User: The target is a response regulator from Methylobacterium.

Target sequence: MAKDFLAGHRVLVVEDDYFIASDLKGELVAAGATVIGPAPSVEAALDLLEEDRPDAAILDVNLLDEKVFPVADALTSDGVPFCFMSGYDRRGMPERYATACWLQKPLGRPKLMSELRRLLDRAA

Starting antibody Fv, numbered sequentially along each chain: VH: QVQLVQSGAEVKKPGSSVKVSCKASGYTSRSNILSWVRQAPGQGLEWMGRIRVRYGIPNYAQKFQGRVTITADKSTSTAYMELSSLRSEDTAVYYCARRAMPGVSPGTLGYWGQGTTVTVSS VL: QSVLTQPPSASGTPGQRVTISCSGSSSNIGSNGVNWYQQLPGTAPKLLIYDNNKRPRGVPDRFSGSKSGTSASLAISGLQSEDEADYYCAAWDDSLGSDVFGGGIKLTVL

Predicted starting complex, target first:
Amino acid sequence: MAKDFLAGHRVLVVEDDYFIASDLKGELVAAGATVIGPAPSVEAALDLLEEDRPDAAILDVNLLDEKVFPVADALTSDGVPFCFMSGYDRRGMPERYATACWLQKPLGRPKLMSELRRLLDRAA
Amino acid sequence: QVQLVQSGAEVKKPGSSVKVSCKASGYTSRSNILSWVRQAPGQGLEWMGRIRVRYGIPNYAQKFQGRVTITADKSTSTAYMELSSLRSEDTAVYYCARRAMPGVSPGTLGYWGQGTTVTVSS
Amino acid sequence: QSVLTQPPSASGTPGQRVTISCSGSSSNIGSNGVNWYQQLPGTAPKLLIYDNNKRPRGVPDRFSGSKSGTSASLAISGLQSEDEADYYCAAWDDSLGSDVFGGGIKLTVL
């Protein structure tokens, strides 16, 4: 991927695992993005959204003791495109997100970048 | 300056519901989280719940789950707290309160309404 | 019965330093920032301290807060007669998923 593939774009990352969050941030920054967060919880993510509107978001479905879906609902309300990520299948996904973008962990860099570009282009 | 103006005092019968309004005025930050806190006569403060006004996302204290509904109308800058199945123990002053500033805990309540007295008696 | 424990009363004389305590647990004060509120008779509460030790604009620097482990303290130096009020500590409780308050402490200025 080109060094400036995501240049000028702000991407929210919601992920409670410190190492996964750090790896994601590193990949996005290396591609030229500004990372909002990473936010380790629903509350932290909602605070960030009220202060800064991202261009796209990557949401870990399972946070420590909660599901990420209130953040997805807020992003939908703001018209911000997003993709879920999970280490497991799509069981427990609310029907309203049945066709949402979904990435399986561990995330491959090429697939992550292609899906982010698709989200950013769709928002234009 | 931020001001929170609440609806007037109410007298209610047991088993009924009450809906208290809280209208915000003055320029505020884009982040607007309103909490509801009550105080029974001679008692301390009791947190009931809050709402993130922008997204309509409420949080309720477990004690009030199923009896309280907190909503907001962005177009009128007004939040509402409705408490159902009232009992005499719900007699209290009900306050709305706003988070002091973005980035602090939602429970950091920097601006308070004047309070609404709700009396539940037969 | 409040989740956070405060003594029911405290007293001091003008000019003194008074410390008001608040005791909690690892799920609230031990993990989250502490707020302090002053409530004068017949009025709404007023925020004095947030995030353990920070003062909002307009609160005099004679009010200060601190936290150690699962306990918090509000200190009032240069005590004045208008400081006579009820004082509440508050924090988020992770286990309950709610904000919790102390029972309040009535400060009398002698």
């Amino acid at each position: 991927m080109a060094k400036d593939f995501l240049a000028g774009h702000r991407v929210l990352v919601v992920e409670d695992d410190y190492f996964i969050a750090s790896d994601l941030k590193g990949e996005l920054v290396a591609a030229g993005a500004t990372v909002i967060g990473p936010a380790p919880s629903v509350e932290a993510a909602l605070d960030l959204l009220e202060e800064d509107r991202p261009d796209a978001a990557i949401l870990d479905v399972n946070l420590l003791d909660e599901k990420v879906f209130p953040v997805a609902d807020a992003l939908t309300s703001d018209g911000v495109p997003f993709c879920f990520m999970s280490g497991y299948d799509r069981r427990g996904m609310p029907e309203r997100y049945a066709t949402a973008c979904w990435l399986q962990k561990p995330l491959g860099r090429p697939k992550l970048m292609s899906e982010l570009r698709r989200l950013l282009d769709r928002a234009a | 300056q931020v001001q929170l103006v609440q609806s007037g005092a109410e007298v209610k019968k047991p088993g009924s519901s009450v809906k208290v309004s809280c209208k915000a005025s003055g320029y505020t930050s884009r982040s607007n989280i309103l909490s509801w806190v009550r105080q029974a006569p001679g008692q301390g403060l009791e947190w009931m719940g809050r709402i993130r006004v922008r997204y309509g996302i409420p949080n309720y204290a477990q004690k009030f789950q199923g009896r309280v509904t907190i909503t907001a109308d962005k177009s009128t800058s007004t939040a509402y707290m409705e408490l159902s199945s009232l009992r005499s123990e719900d007699t209290a002053v009900y306050y709305c309160a706003r988070r002091a500033m973005p980035g602090v805990s939602p429970g950091t309540l920097g601006y308070w309404g004047q309070g609404t007295t709700v009396t539940v008696s037969s | 019965q409040s989740v956070l424990t405060q003594p029911p009363s405290a007293s001091g004389t003008p000019g003194q330093r008074v410390t008001i305590s608040c005791s909690g647990s690892s799920s609230n004060i031990g993990s989250n920032g502490v707020n302090w509120y002053q409530q004068l008779p017949g009025t709404a509460p007023k925020l004095l301290i947030y995030d353990n030790n920070k003062r909002p604009r307009g609160v005099p620097d004679r009010f200060s807060g601190s936290k150690s482990g699962t306990s918090a303290s509000l200190a009032i130096s240069g005590l004045q007669s208008e400081d006579e009020a009820d004082y509440y500590c508050a924090a988020w409780d992770d286990s309950l998923g709610s904000d919790v308050f102390g029972g309040g402490i009535k400060l009398t200025v002698l």

Expert: All structures and outcomes here are computed predictions, not measurements.

User: What happens in the first trial, with VH Arg54Lys and Tyr55His?

Expert: The pair is computed to be strongly unfavorable, so the starting design remains the parent, the best design so far. In it, VH Arg54 forms a salt bridge with target Asp78 and rests against Glu50. VH Tyr55 lies against target Leu46, Glu50, Ala74 and Asp78, and hydrogen-bonds to that aspartate. The variant cannot be placed reliably on the target. Lysine keeps the charge and histidine keeps a ring, so reach and shape may matter, but the two effects cannot be separated.

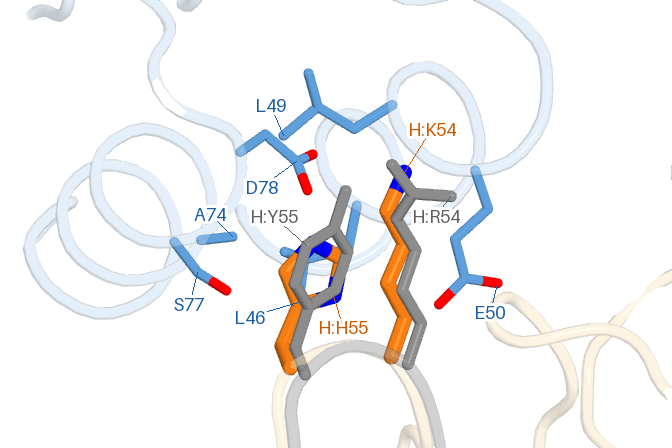
VH Arg54Lys and Tyr55His are overlaid on the parent's pose, with old side chains gray, new ones orange, and target Leu46, Leu49, Glu50, Ala74, Ser77 and Asp78 blue. Each close-up shows one of several predicted models, with close polar atoms joined by dashes; some don't hold up in repeat predictions, and the text doesn't count them.

User: What about VH Arg50Asn?

Expert: This replacement is expected to hurt badly. VH Arg50 only grazes target Glu43, yet with asparagine no dependable binding arrangement emerges. So faint a contact hardly explains the loss, though the positive charge may help attract this acidic surface.

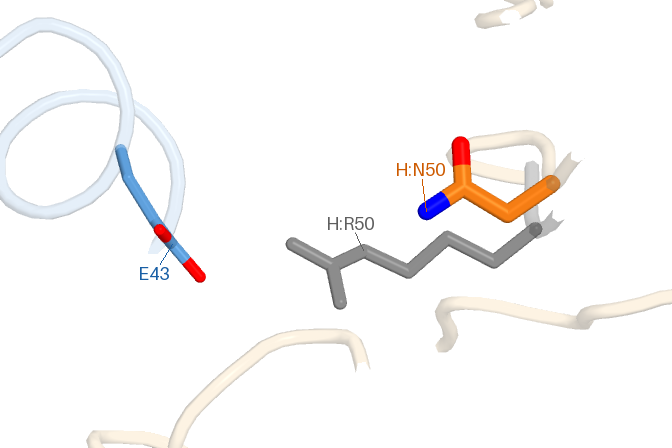
VH Arg50Asn is shown beside target Glu43.

User: How does VH Arg52His fare?

Expert: It gives a far poorer predicted binder. VH Arg52 forms salt bridges with target Glu43, Asp47 and Glu50 and leans on Leu46, all along one side of a helix. Histidine is shorter and mostly neutral, so it probably cannot span those carboxylates, and the variant's position on the target is uncertain.

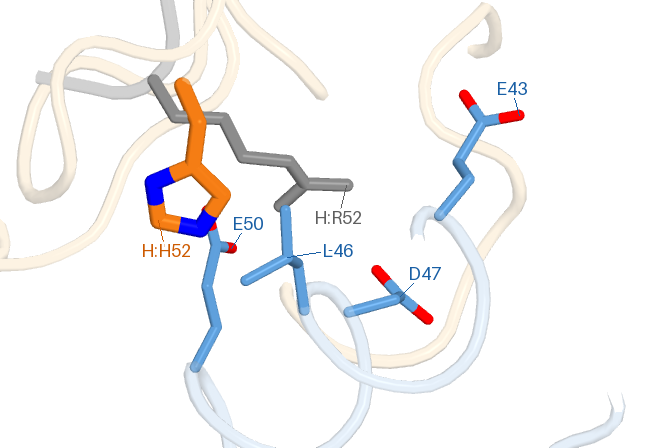
VH Arg52His appears with target Glu43, Leu46, Asp47 and Glu50.

User: And VH Ile57Val together with Arg99Ser?

Expert: Together they are predicted to destabilize the complex. In the parent, VH Ile57 brushes target Leu46, and VH Arg99 forms a salt bridge with target Asp47. Serine cannot supply that charge pairing, which is a plausible cause. However, the variant has no trustworthy modelled contacts, and the valine may contribute too.

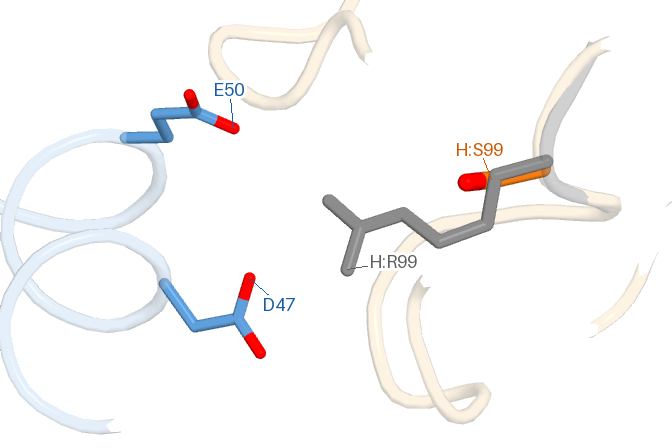
VH Arg99Ser is overlaid on the parent's pose near target Asp47 and Glu50.

User: What does VH Arg54Tyr do?

Expert: The variant is expected to be a much weaker binder. Tyrosine could in principle lie against target Glu50 as the arginine does, but it cannot form the salt bridge with target Asp78, and no convincing complex emerges. This single replacement shows that position 54 matters in its own right, probably in part through charge.

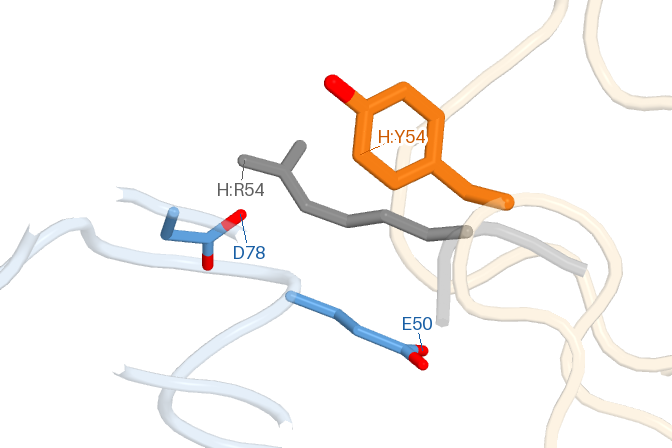
VH Arg54Tyr is laid onto the parent's pose beside target Glu50 and Asp78.

User: Suppose VH Arg54Tyr comes with VL Asp99Asn?

Expert: That combination is computed to be highly unfavorable. VL Asp99 has no lasting contact with the target, and the variant's placement is unresolved. Removing a negative charge there apparently cannot make up for losing the bridge between VH Arg54 and target Asp78.

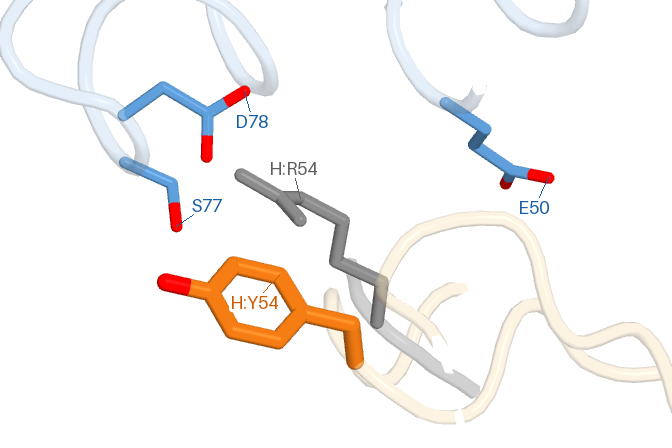
VH Arg54Tyr is overlaid on the parent's pose with target Glu50, Ser77 and Asp78.

User: What comes of VH Arg52Lys with Val104Tyr?

Expert: These replacements are predicted to destabilize the complex severely. VH Val104 makes no consistent contact, whereas VH Arg52 engages target Glu43, Leu46, Asp47 and Glu50. The variant has no well-defined fit. Lysine's compact ammonium group may be unable to bridge the acids as arginine's broad guanidinium does, although the bulky new tyrosine could also be responsible.

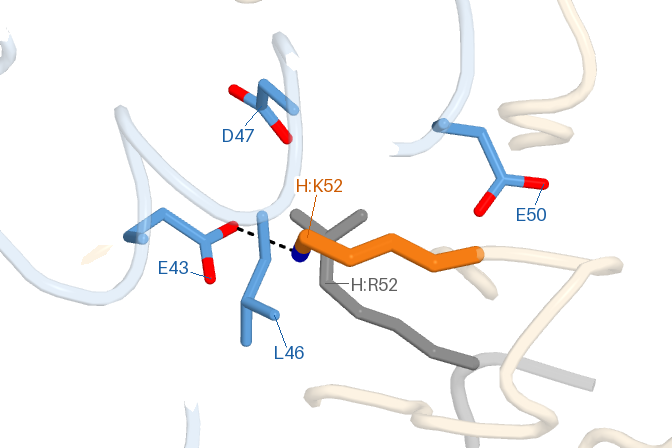
VH Arg52Lys is drawn among target Glu43, Leu46, Asp47 and Glu50.

User: How about VH Ile57Leu?

Expert: It is computed to be about neutral, and the parent stays unchanged. Leucine settles against target Leu46, which isoleucine only skims. The site seems to accept either hydrophobic isomer, and the closer contact brings no clear benefit.

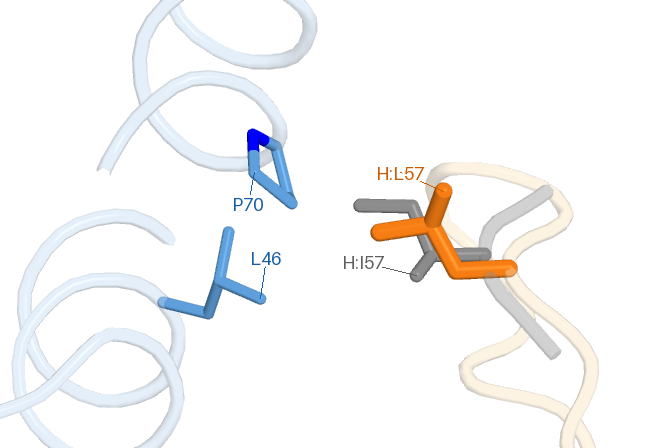
VH Ile57Leu is shown with target Leu46 and Pro70.

User: What is the effect of VH Leu34Ile plus Pro102Asn?

Expert: The result is a better predicted binder, which becomes the parent. Neither residue at VH position 34 holds a target contact, and VH Asn102 only brushes target Glu51, where proline sat snugly.

Nearby contacts rearrange. VH Ser31 gains a hydrogen bond to the backbone of target Glu50, and VH Tyr55 gains one to the backbone of target Leu49. VH Ile33 now presses against target Glu50, while VH Ser31, Arg52 and Tyr55 lose their packing there. Removing a rigid proline may let the loops settle differently, but neither replacement can be credited alone.

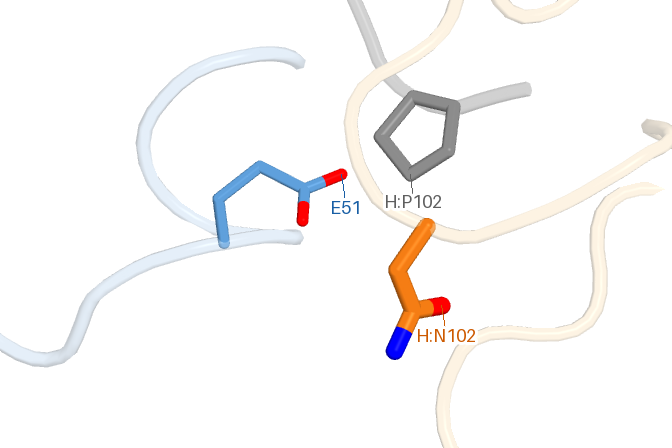
VH Pro102Asn appears next to target Glu51.

User: On that parent, what do VH Tyr55Val and Asn59His do?

Expert: They are expected to hurt greatly. VH Tyr55 now nestles against target Leu49, Ala74, Ser77 and Asp78, with hydrogen bonds to Asp78 and the Leu49 backbone. VH Asn59 just reaches target Glu43. The variant cannot be positioned with confidence. Valine lacks both the ring and the hydroxyl, making it the likelier cause, though this trial does not isolate it.

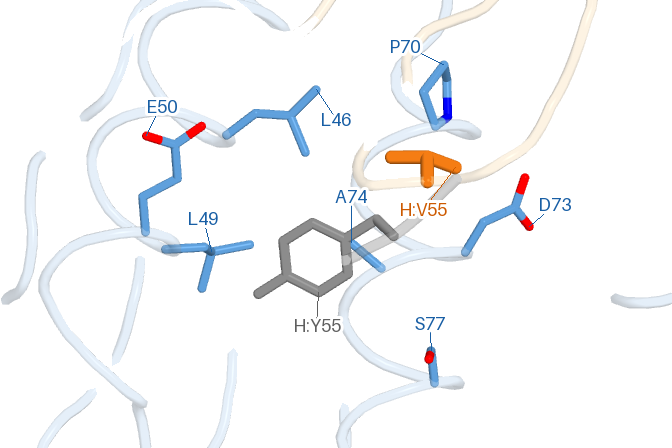
VH Tyr55Val is shown with target Leu46, Leu49, Glu50, Pro70, Asp73, Ala74 and Ser77.

User: How does VH Arg54Tyr behave in this background?

Expert: It again yields a far poorer predicted binder. Here VH Arg54 keeps its salt bridge to target Asp78 without resting on Glu50, and tyrosine still leaves the complex ill-defined. That supports the inference that the charge pair is what counts.

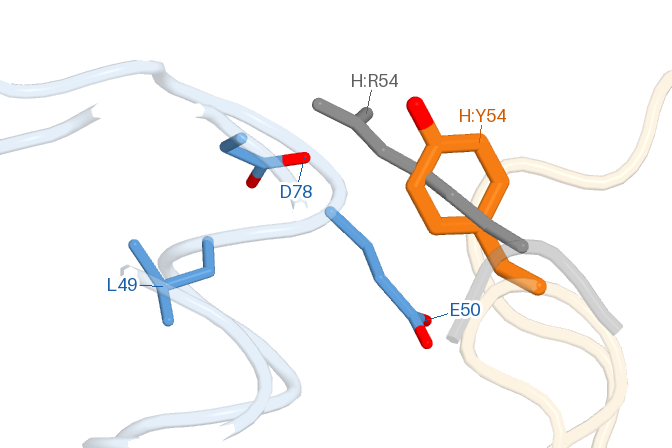
VH Arg54Tyr is drawn beside target Leu49, Glu50 and Asp78.

User: And VH Arg52Ile?

Expert: Isoleucine is computed to be very unfavorable. It might suit target Leu46, but it cannot replace the salt bridges to target Glu43, Asp47 and Glu50, and no reliable arrangement is found. Taken with the histidine and lysine variants, this suggests a need for arginine's combination of length, charge and hydrogen bonding.

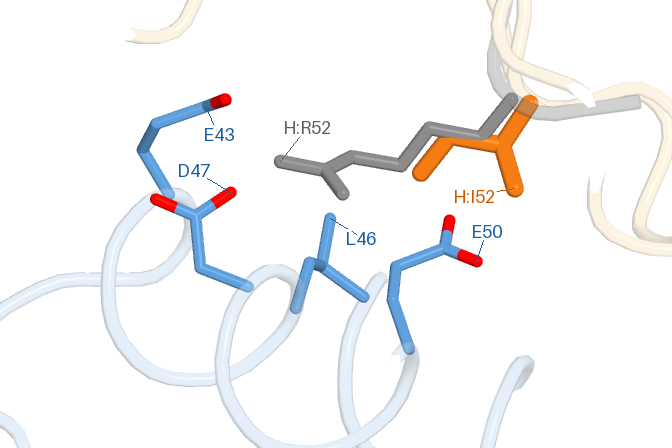
VH Arg52Ile is laid onto the parent's pose with target Glu43, Leu46, Asp47 and Glu50.

User: What happens with VH Ser31Gly and Ile33Thr?

Expert: The pair is predicted to stabilize the complex, and both are carried forward. VH Ser31 hydrogen-bonds to the side chain and backbone of target Glu50, whereas glycine makes a backbone-to-backbone bond with it. VH Thr33 touches that glutamate more lightly than isoleucine does.

The binder also shifts. VH Arg30 gains a hydrogen bond to the backbone of target Leu49 and comes to rest against Glu50 and Glu51. VH Tyr55 loses its bond to the target Leu49 backbone, and target Glu51 loses a salt bridge with VH Arg99 and a hydrogen bond from the VH Gly103 backbone. Smaller side chains may let this loop seat better, though their separate roles are unknown.

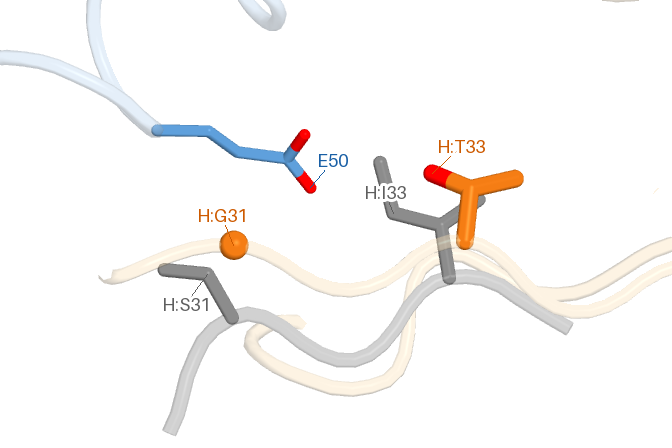
VH Ser31Gly and Ile33Thr are shown near target Glu50.

User: What about VH Met101Arg?

Expert: This replacement is expected to help, and it joins the parent. Neither methionine nor arginine keeps in contact with the target, so direct contacts do not explain the gain. Longer-range attraction between the added positive charge and the acidic site is one possibility.

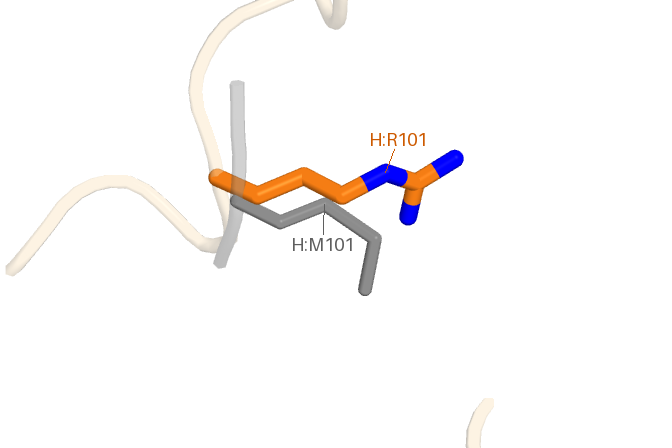
VH Met101Arg is shown with no target residue close enough to draw.

User: How does VH Pro58Thr turn out?

Expert: The variant is expected to be a stronger binder and becomes the parent. Position 58 has no persistent target contact before or after, so the cause is unclear. Replacing proline might relax the loop that carries VH Arg52, Arg54 and Tyr55.

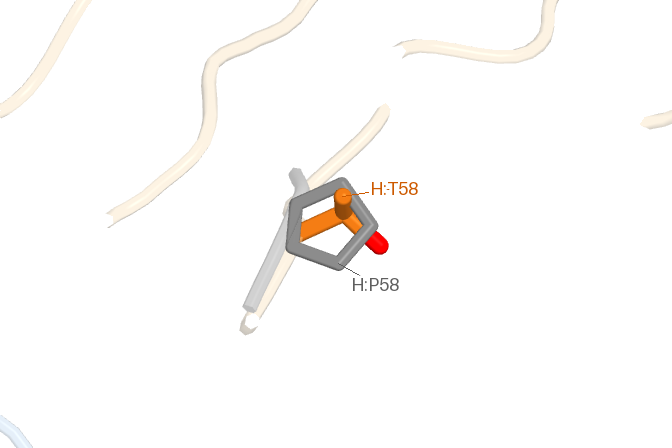
VH Pro58Thr appears with no target residue near enough to include.

User: What does VH Thr33Val do?

Expert: Valine makes a poorer predicted binder, so the parent keeps threonine. The light touch on target Glu50 disappears, as does a hydrogen bond from VH Asn102 to the backbone of target Asp47. Valine is about the same size as threonine but has a methyl in place of the hydroxyl, which suggests that polarity suits this spot beside the acids.

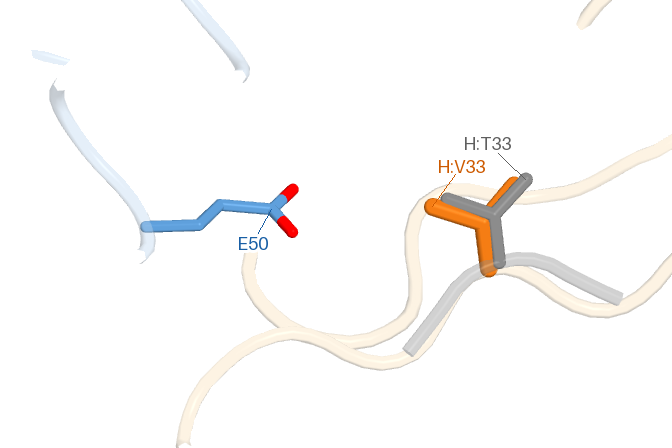
VH Thr33Val is drawn beside target Glu50.

User: Which design is best overall?

Expert: It carries VH Ser31Gly, Ile33Thr, Leu34Ile, Pro58Thr, Met101Arg and Pro102Asn, with VL unchanged. It is a far better predicted binder than the start, and its interface is modelled with confidence.

Its sequence is: VH: QVQLVQSGAEVKKPGSSVKVSCKASGYTSRGNTISWVRQAPGQGLEWMGRIRVRYGITNYAQKFQGRVTITADKSTSTAYMELSSLRSEDTAVYYCARRARNGVSPGTLGYWGQGTTVTVSS VL: QSVLTQPPSASGTPGQRVTISCSGSSSNIGSNGVNWYQQLPGTAPKLLIYDNNKRPRGVPDRFSGSKSGTSASLAISGLQSEDEADYYCAAWDDSLGSDVFGGGIKLTVL

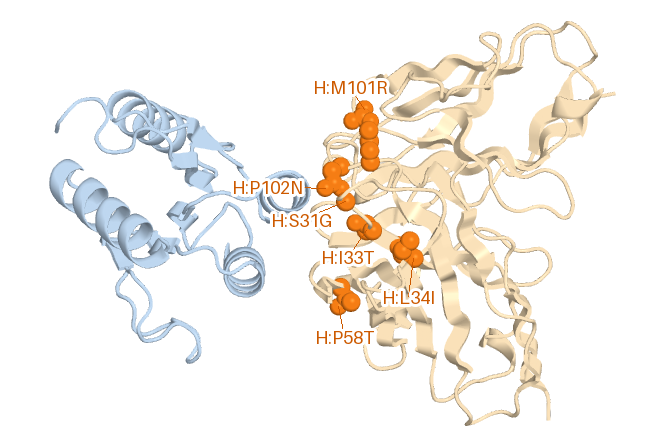
The whole final complex is shown with the target pale blue, the binder pale orange, and side chains that differ from the start as orange spheres.

User: What does this target want from a binder?

Expert: The predictions favor positive VH loops facing an acidic, largely helical surface. VH Arg52 is central, bridging target Glu43, Asp47 and Glu50. Around it, VH Arg54 pairs with target Asp78, VH Arg50 with target Glu43, and VH Arg99 with target Glu43 and Asp47.

For the target's hydrophobic patch of Leu46, Leu49 and Ala74, they favor VH Tyr55, which also hydrogen-bonds to target Asp78. Either isoleucine or leucine serves at VH position 57, beside target Leu46.

Small or polar residues suit the surrounding positions. The best design has VH Gly31 and Thr33, while VH Arg30 bonds to the backbone of target Glu50. VH Asn102 hydrogen-bonds to target Glu50 and the Asp47 backbone, and the VH Gly103 backbone bonds to target Asp47. VH Thr58 and Arg101 are favored without steady contacts of their own.

The predictions argue against removing the arginines at VH positions 50, 52 and 54, or putting valine at VH position 33. Replacing VH Tyr55 or Arg99, or using lysine at VH position 52 or 54, also looks best avoided, though that evidence comes only from paired replacements.